Student: The target is the bacterial UPF0311 protein sce4896.

Target sequence: MSPPLIPLMTLEVAVDPPVTINPSSPGRRFIPIVGGTVAGGLEGRVLPGGDWQTIWADGRMEISAHYILDIAGHGTVEILSEGVRTGPPEVLAALGRGEAVDPGLYYFRTAIRMRTAAPGLLRLNAVLALSVGERLADRVRLTVYEIG

Starting minibinder: MKRPEGMTLEQFGMYVVRERAEDFLPEEIMRELLEAHFDLIRAGVSKEEKSRRLQELFERLRRR

Co-folded model of the target and the binder:
Amino acid sequence: MSPPLIPLMTLEVAVDPPVTINPSSPGRRFIPIVGGTVAGGLEGRVLPGGDWQTIWADGRMEISAHYILDIAGHGTVEILSEGVRTGPPEVLAALGRGEAVDPGLYYFRTAIRMRTAAPGLLRLNAVLALSVGERLADRVRLTVYEIG
Amino acid sequence: MKRPEGMTLEQFGMYVVRERAEDFLPEEIMRELLEAHFDLIRAGVSKEEKSRRLQELFERLRRR
Repeated sequence: MSPPLIPLMTLEVAVDPPVTINPSSPGRRFIPIVGGTVAGGLEGRVLPGGDWQTIWADGRMEISAHYILDIAGHGTVEILSEGVRTGPPEVLAALGRGEAVDPGLYYFRTAIRMRTAAPGLLRLNAVLALSVGERLADRVRLTVYEIG
Repeated sequence: MKRPEGMTLEQFGMYVVRERAEDFLPEEIMRELLEAHFDLIRAGVSKEEKSRRLQELFERLRRR
């Protein structure tokens, strides 16, 4: 019996170009998070933060992101996000060039923990969430589900 | 990762956990990059200039 996935929010996370830490073997880069929006259940803004990425020889990207949401009517929620993005080599090459790619052609998933002192959101401290990600030109769209 | 010869399973477990934690960059460099990122946002610098300055900062930090 699998747990239900309960829609929580959609994040539009605005990002700047990567800072290259190591170009390969493995590749390492820092992706500045500059802002964005929260919608689709919770409403608010994404505040600045960052994503520390490792890119392995097989093209698999490991994601480690940390940022804050400012949720309207509530307060702040800290996001700790770990994930993977991978796909066929030709799809990964297109993503690397900044091209629009059908999100069904690659795998982009994160596991999310949340921390908050906002009184109406304290329940979020005690759950795990996951996201389905889509890389766009200057942003990442994350559809976030609570794991019930 | 294969367990190195001569290392017990307990030693290997501790080794692996510490390696993962220190895996990306020294914490000071990560902190300096994040601080610069926030400072550049506050200063209202263009996207292109922020990207250039952050890359240059990292290159300087890693050569210290």

Every structure and outcome here is a prediction, and nothing comes from measurement.

What does the binder swap L54H do in the first trial?

Tutor: Predicted binding is sharply reduced. The binder's L54, on helix 3, rests against target V19, and with histidine there is no reliable bound pose. A polar ring probably suits this hydrophobic contact poorly. The starting design remains the baseline.

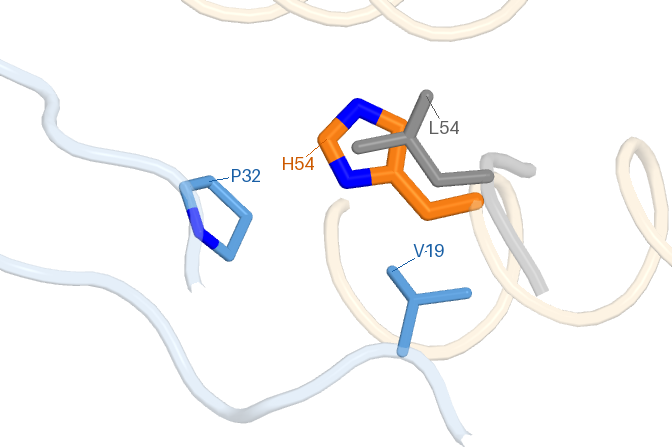
L54H beside target V19 and P32, with the old side chain gray, the new one orange and target residues blue. In every panel, a dashed line is a polar contact in that particular model; the text follows the consensus of the predictions, so the two can differ.

Student: What about R20N with Q55E?

Tutor: The pair is predicted to destabilize the complex greatly, again leaving no trustworthy pose. Binder R20, on helix 1, has no steady partner, while Q55, on helix 3, touches target V19 and T20 and hydrogen-bonds to the T20 backbone. Glutamate lacks glutamine's hydrogen-bond donor, which may matter, but the two swaps cannot be separated.

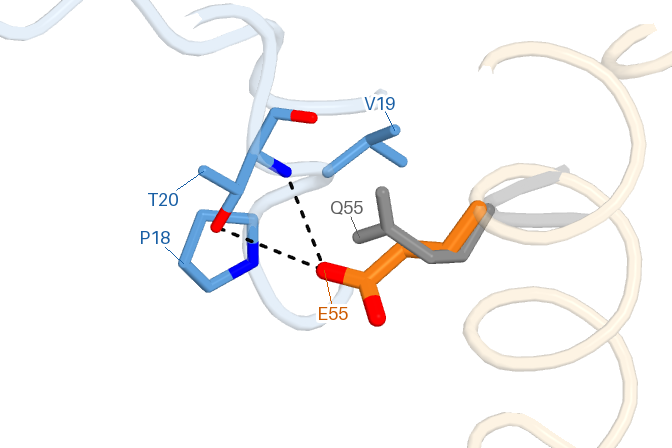
Q55E near target P18, V19 and T20.

Student: And V17L with K50R?

Tutor: Predicted binding is greatly improved, and this becomes the baseline. On helix 1, V17 has no steady contact, whereas the longer leucine reaches target G49 and G50. On helix 3, arginine keeps lysine's salt bridge to target D16. The binder also shifts, bringing its R20, L25 and K47 against target H66, W52 and D16, respectively. Leucine's reach may help, though either swap could contribute.

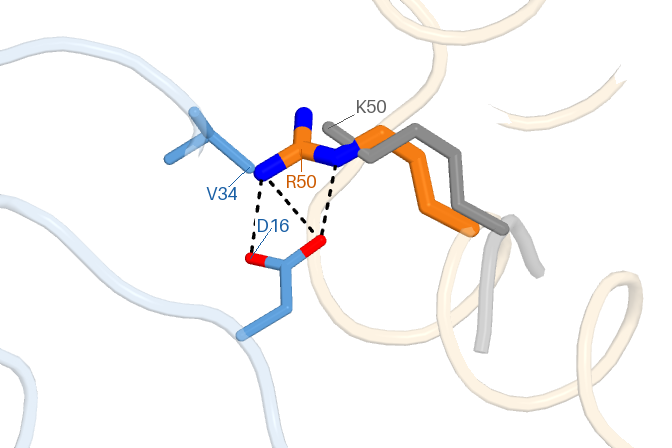
K50R with target D16 and V34.

Student: How does D23N fare on that baseline?

Tutor: Predicted binding is reduced. In this pose, either residue at this helix 1 position only grazes target R28, so the local contact explains little. Elsewhere, binder R20 and L25 lose their new contacts, and H37 loses a hydrogen bond to the backbone of target G49. Removing a negative charge near an arginine might loosen the arrangement.

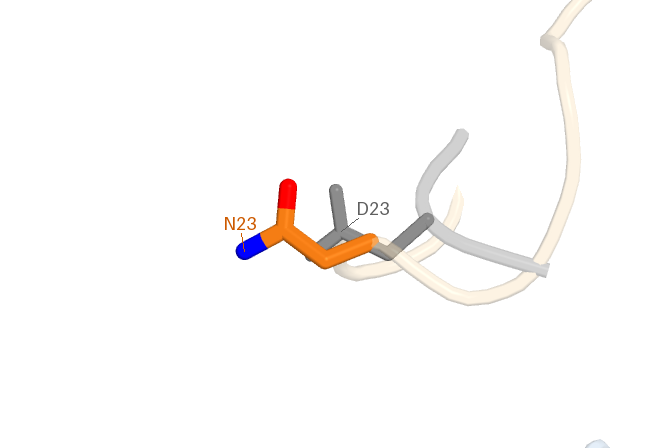
D23N, with no target residue close enough to be drawn.

Student: What happens with L9V and M30D?

Tutor: Together they are predicted to stabilize the complex greatly, and both join the baseline. Position 9, on helix 1, trades target L47 for D70. On helix 2, M30 has no steady partner, but aspartate forms a salt bridge with target R28 and touches W52. The pose moves too: binder E10 pairs with target R45, M14 meets target P48 and L17 meets target Y67, while binder F24 and L25 give up some contacts. The new charge pairs are a plausible reason, but neither swap is tested alone.

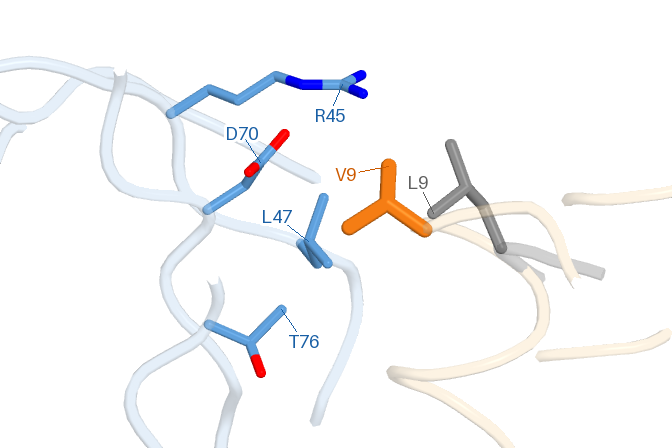
L9V near target R45, L47, D70 and T76, with the old binder laid onto the new pose.

Student: What comes of E10Q with H37D?

Tutor: Predicted binding is much reduced, and the binder cannot be placed with confidence. E10Q removes the charge that pairs with target R45. Binder H37, on helix 2, lies against target F30 and P32 and hydrogen-bonds to the I33 backbone, a job that a short, charged aspartate probably cannot do. Either loss could be responsible.

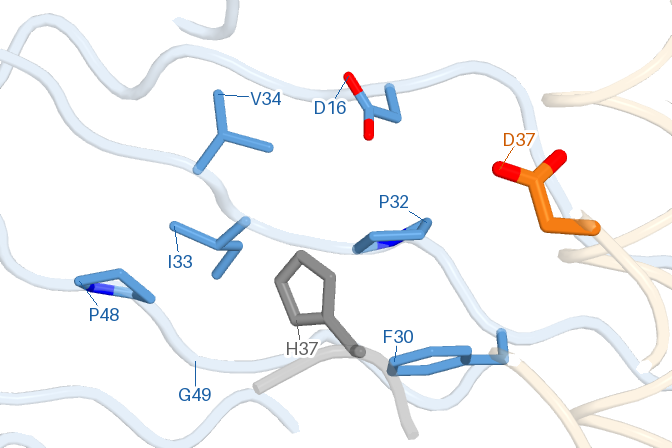
H37D laid onto the earlier pose, near target F30, P32, I33 and G49.

Student: And L25E with Q55G?

Tutor: These are predicted to destabilize the complex strongly. Binder position 25, in the loop after helix 1, still touches target W52, but now sets a charge against the aromatic ring. Glycine at 55 loses the hydrogen bond to the target's T20 backbone and may also weaken helix 3.

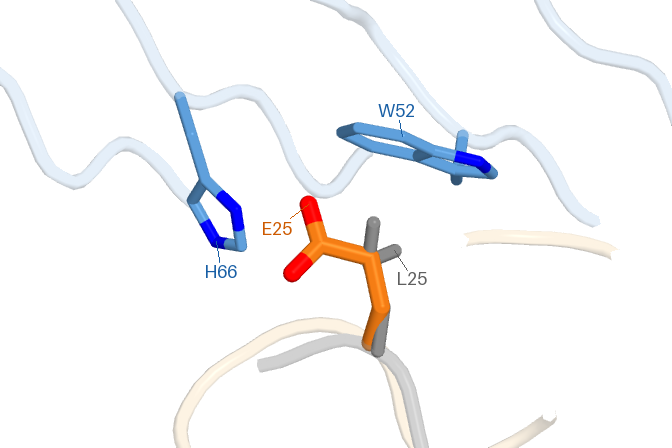
L25E beside target W52 and H66.

Student: How about L17V with Q55S?

Tutor: This trial shows reduced predicted binding. Valine keeps leucine's contacts with target H66, Y67 and I68, though perhaps less snugly. Serine loses the bond to target T20, presumably because it is too short. That is the more visible change, but it is not isolated.

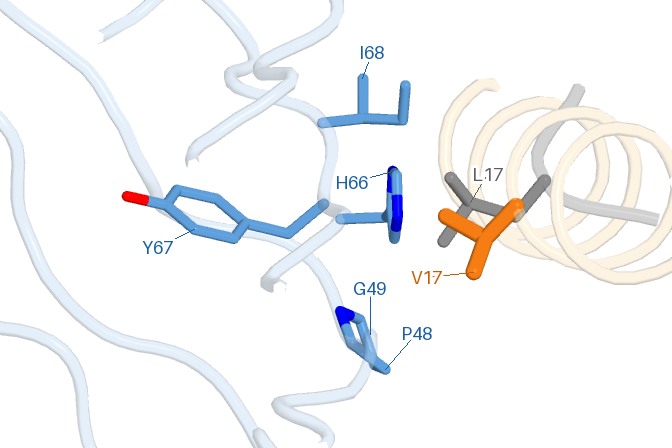
L17V among target P48, G49, H66, Y67 and I68.

Student: What do L25F and L54W do together?

Tutor: Predicted binding is greatly reduced. Phenylalanine adds target H66 to its W52 contact, and tryptophan adds target F30 and P32 to V19. However, binder M14 loses target P48, and binder K47 loses target D16 and P17. The larger rings may gain neighbours at the expense of the overall fit.

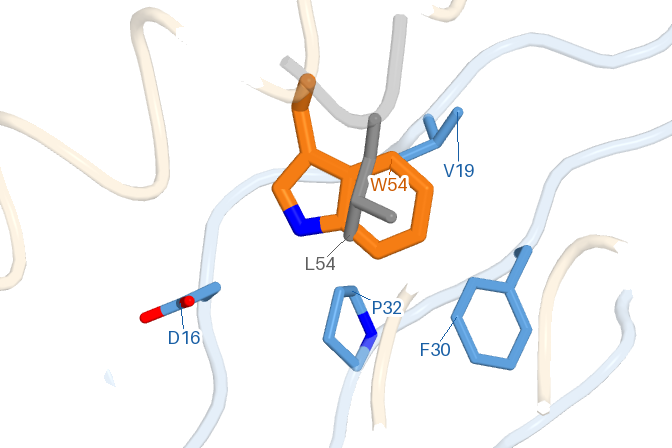
L54W with target D16, V19, F30 and P32.

Student: What about V16R and F24G?

Tutor: A large destabilization is predicted. Both sit on helix 1. Arginine exchanges valine's hydrophobic contact with target I68 for a salt bridge to E78, but approaches the target's positive R115. Glycine gives up phenylalanine's contacts with target W52 and H66, and binder D30 loses its bridge to target R28. The new charge pair apparently cannot repay these costs.

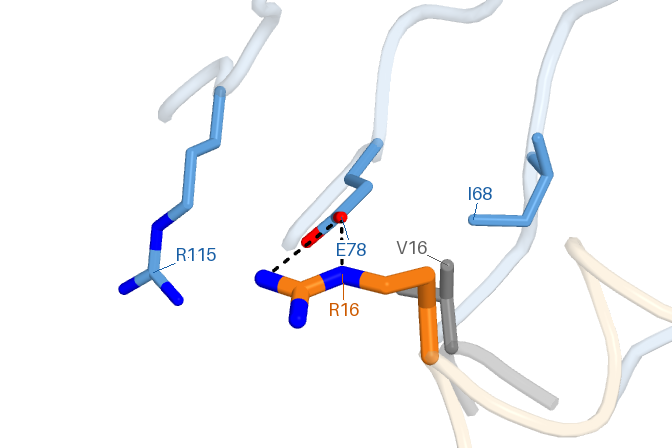
V16R near target I68, E78 and R115.

Student: And E10W with L17F?

Tutor: Predicted binding is steeply reduced. Tryptophan touches target P48 but forfeits the salt bridge to R45. Phenylalanine keeps target H66 and Y67 while trading I68 for G49. Binder M14 and F24 also come away from target P48 and W52, respectively. Lost charge pairing, added bulk or both could explain it.

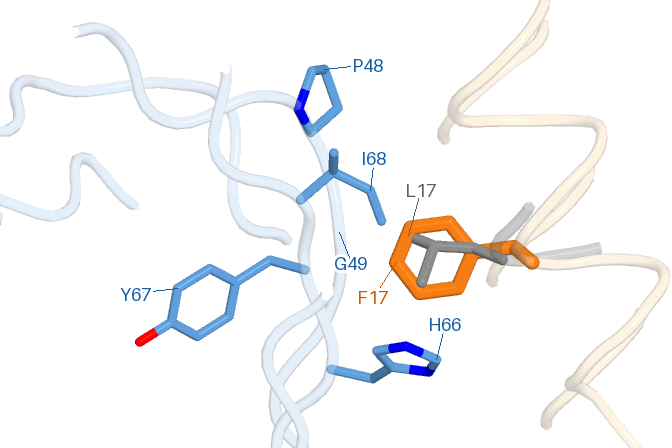
L17F among target P48, G49, H66, Y67 and I68.

Student: How do K2E and L25K fare?

Tutor: They are predicted to destabilize the complex severely. Position 2, in the binder's opening loop, only brushes target A117 either way, while lysine at 25 loses leucine's contact with target W52. That makes L25K the likelier cause, although K2E cannot be excluded.

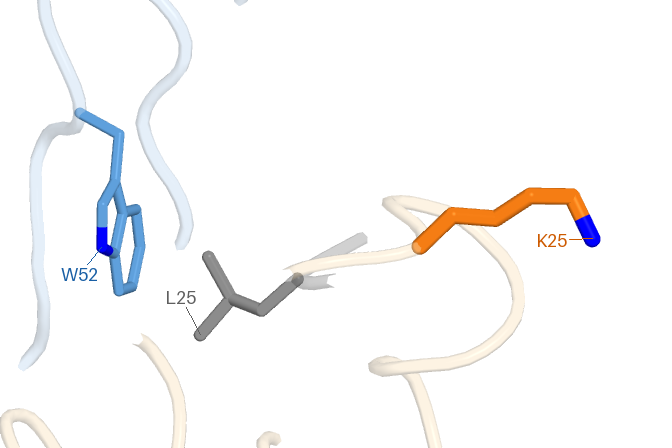
L25K beside target W52.

Student: What does F58A do?

Tutor: Predicted binding is improved, so the swap enters the baseline. On helix 3, F58 leans on target I21, whereas alanine just skims V19 and T20. Binder I29 now takes up target I21, and binder H37 and F38 gain contacts with target G49, although some contacts with target V34 and P17 disappear. Removing the ring may let helix 2 settle better.

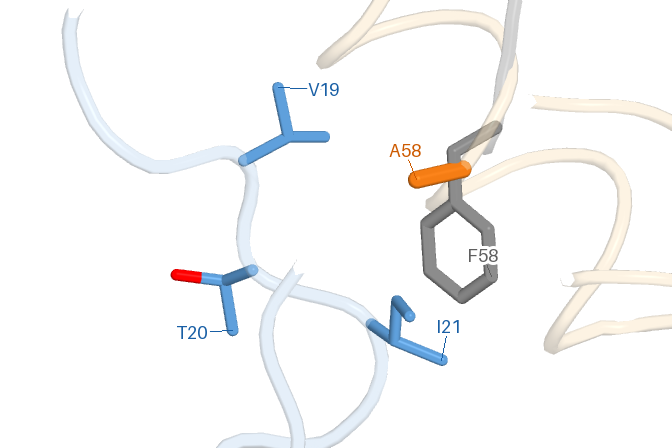
F58A near target V19, T20 and I21.

Student: And G13Y?

Tutor: Here predicted binding is heavily reduced. The helix 1 glycine makes only glancing contact with target L47 and I68. Tyrosine presses against both and Y67, but binder F12, V16 and L17 lose target T76, I68 and Y67, respectively. The ring probably props the helix away from the target's strands.

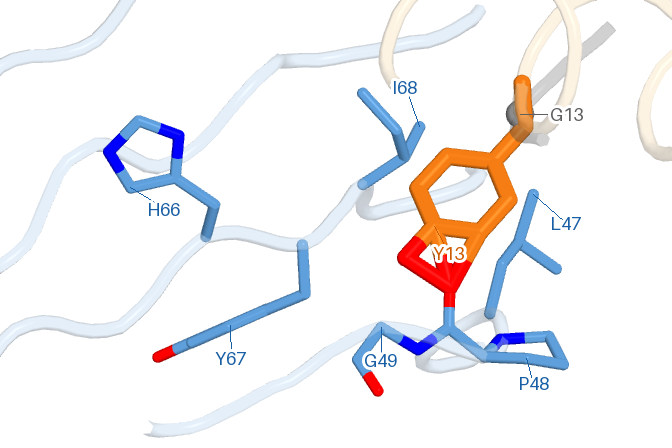
G13Y with target L47, Y67, I68 and their neighbours.

Student: What about A58T?

Tutor: Predicted binding is essentially unchanged, and the baseline keeps alanine. Threonine likewise only skims target V19 and T20, suggesting that either small side chain fits.

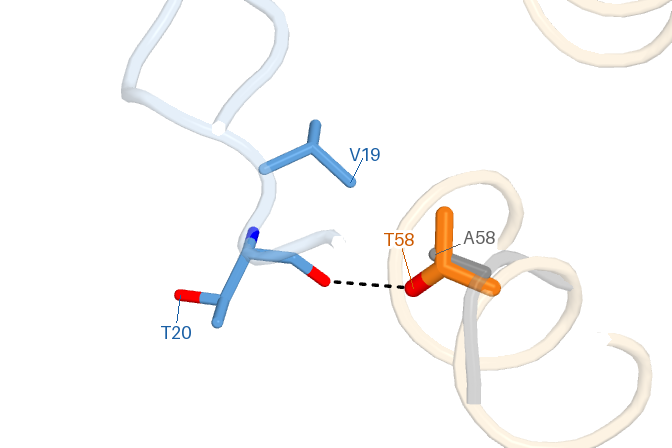
A58T beside target V19 and T20.

Student: What happens with R20F and L34Y?

Tutor: The pair is predicted to destabilize the complex greatly. In this baseline, binder R20 forms a salt bridge with target E78, despite the nearby R115, while phenylalanine hardly reaches target H66 and E78. On helix 2, tyrosine keeps leucine's contact with target W52, adds F30, G49 and G50, and hydrogen-bonds to the G50 and H66 backbones. Yet binder I29 and L33 lose target I21 and F30. The missing bridge or crowding by tyrosine may outweigh the gains.

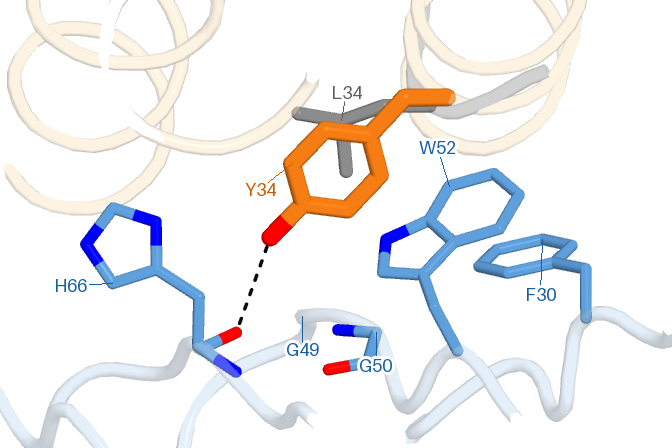
L34Y among target F30, G49, G50, W52 and H66.

Student: Which design ranks best overall?

Tutor: The one carrying L9V, V17L, M30D, K50R and F58A. Its predicted binding is greatly improved over the start, and its interface is modelled with confidence.

Final sequence: MKRPEGMTVEQFGMYVLRERAEDFLPEEIDRELLEAHFDLIRAGVSKEERSRRLQELAERLRRR

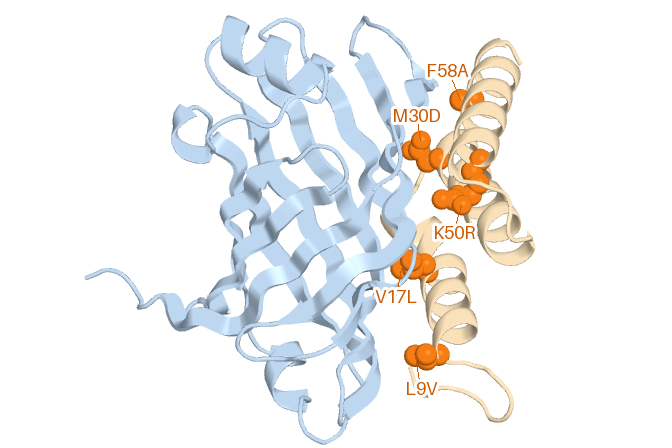
The whole final complex, with the target pale blue, the binder pale orange and side chains that differ from the start as orange spheres.

Student: So what does this target want from a binder?

Tutor: The predictions favor a closely fitted hydrophobic surface. Binder V16 and L17 cover the target strand from H66 to I68, binder F24, L25 and L34 gather around target W52, and binder L54 meets target V19. They also favor complementary charges: acidic residues at binder 10 and 30 for target R45 and R28, and basic ones at 20 and 50 for target E78 and D16. Binder H37, Q55 and R62 supply hydrogen bonds to the target's backbone. Much of this rests on paired swaps or modelled contacts alone, so individual contributions are uncertain.

Single swaps support keeping binder positions 13 and 58 small, leucine over histidine at 54, and aspartate over asparagine at 23. The predictions disfavor designs that put a charge at 25, remove the salt bridges or backbone bonds, or bring large rings to 13, 17, 25, 34 or 54, where extra local contacts tend to come with losses elsewhere.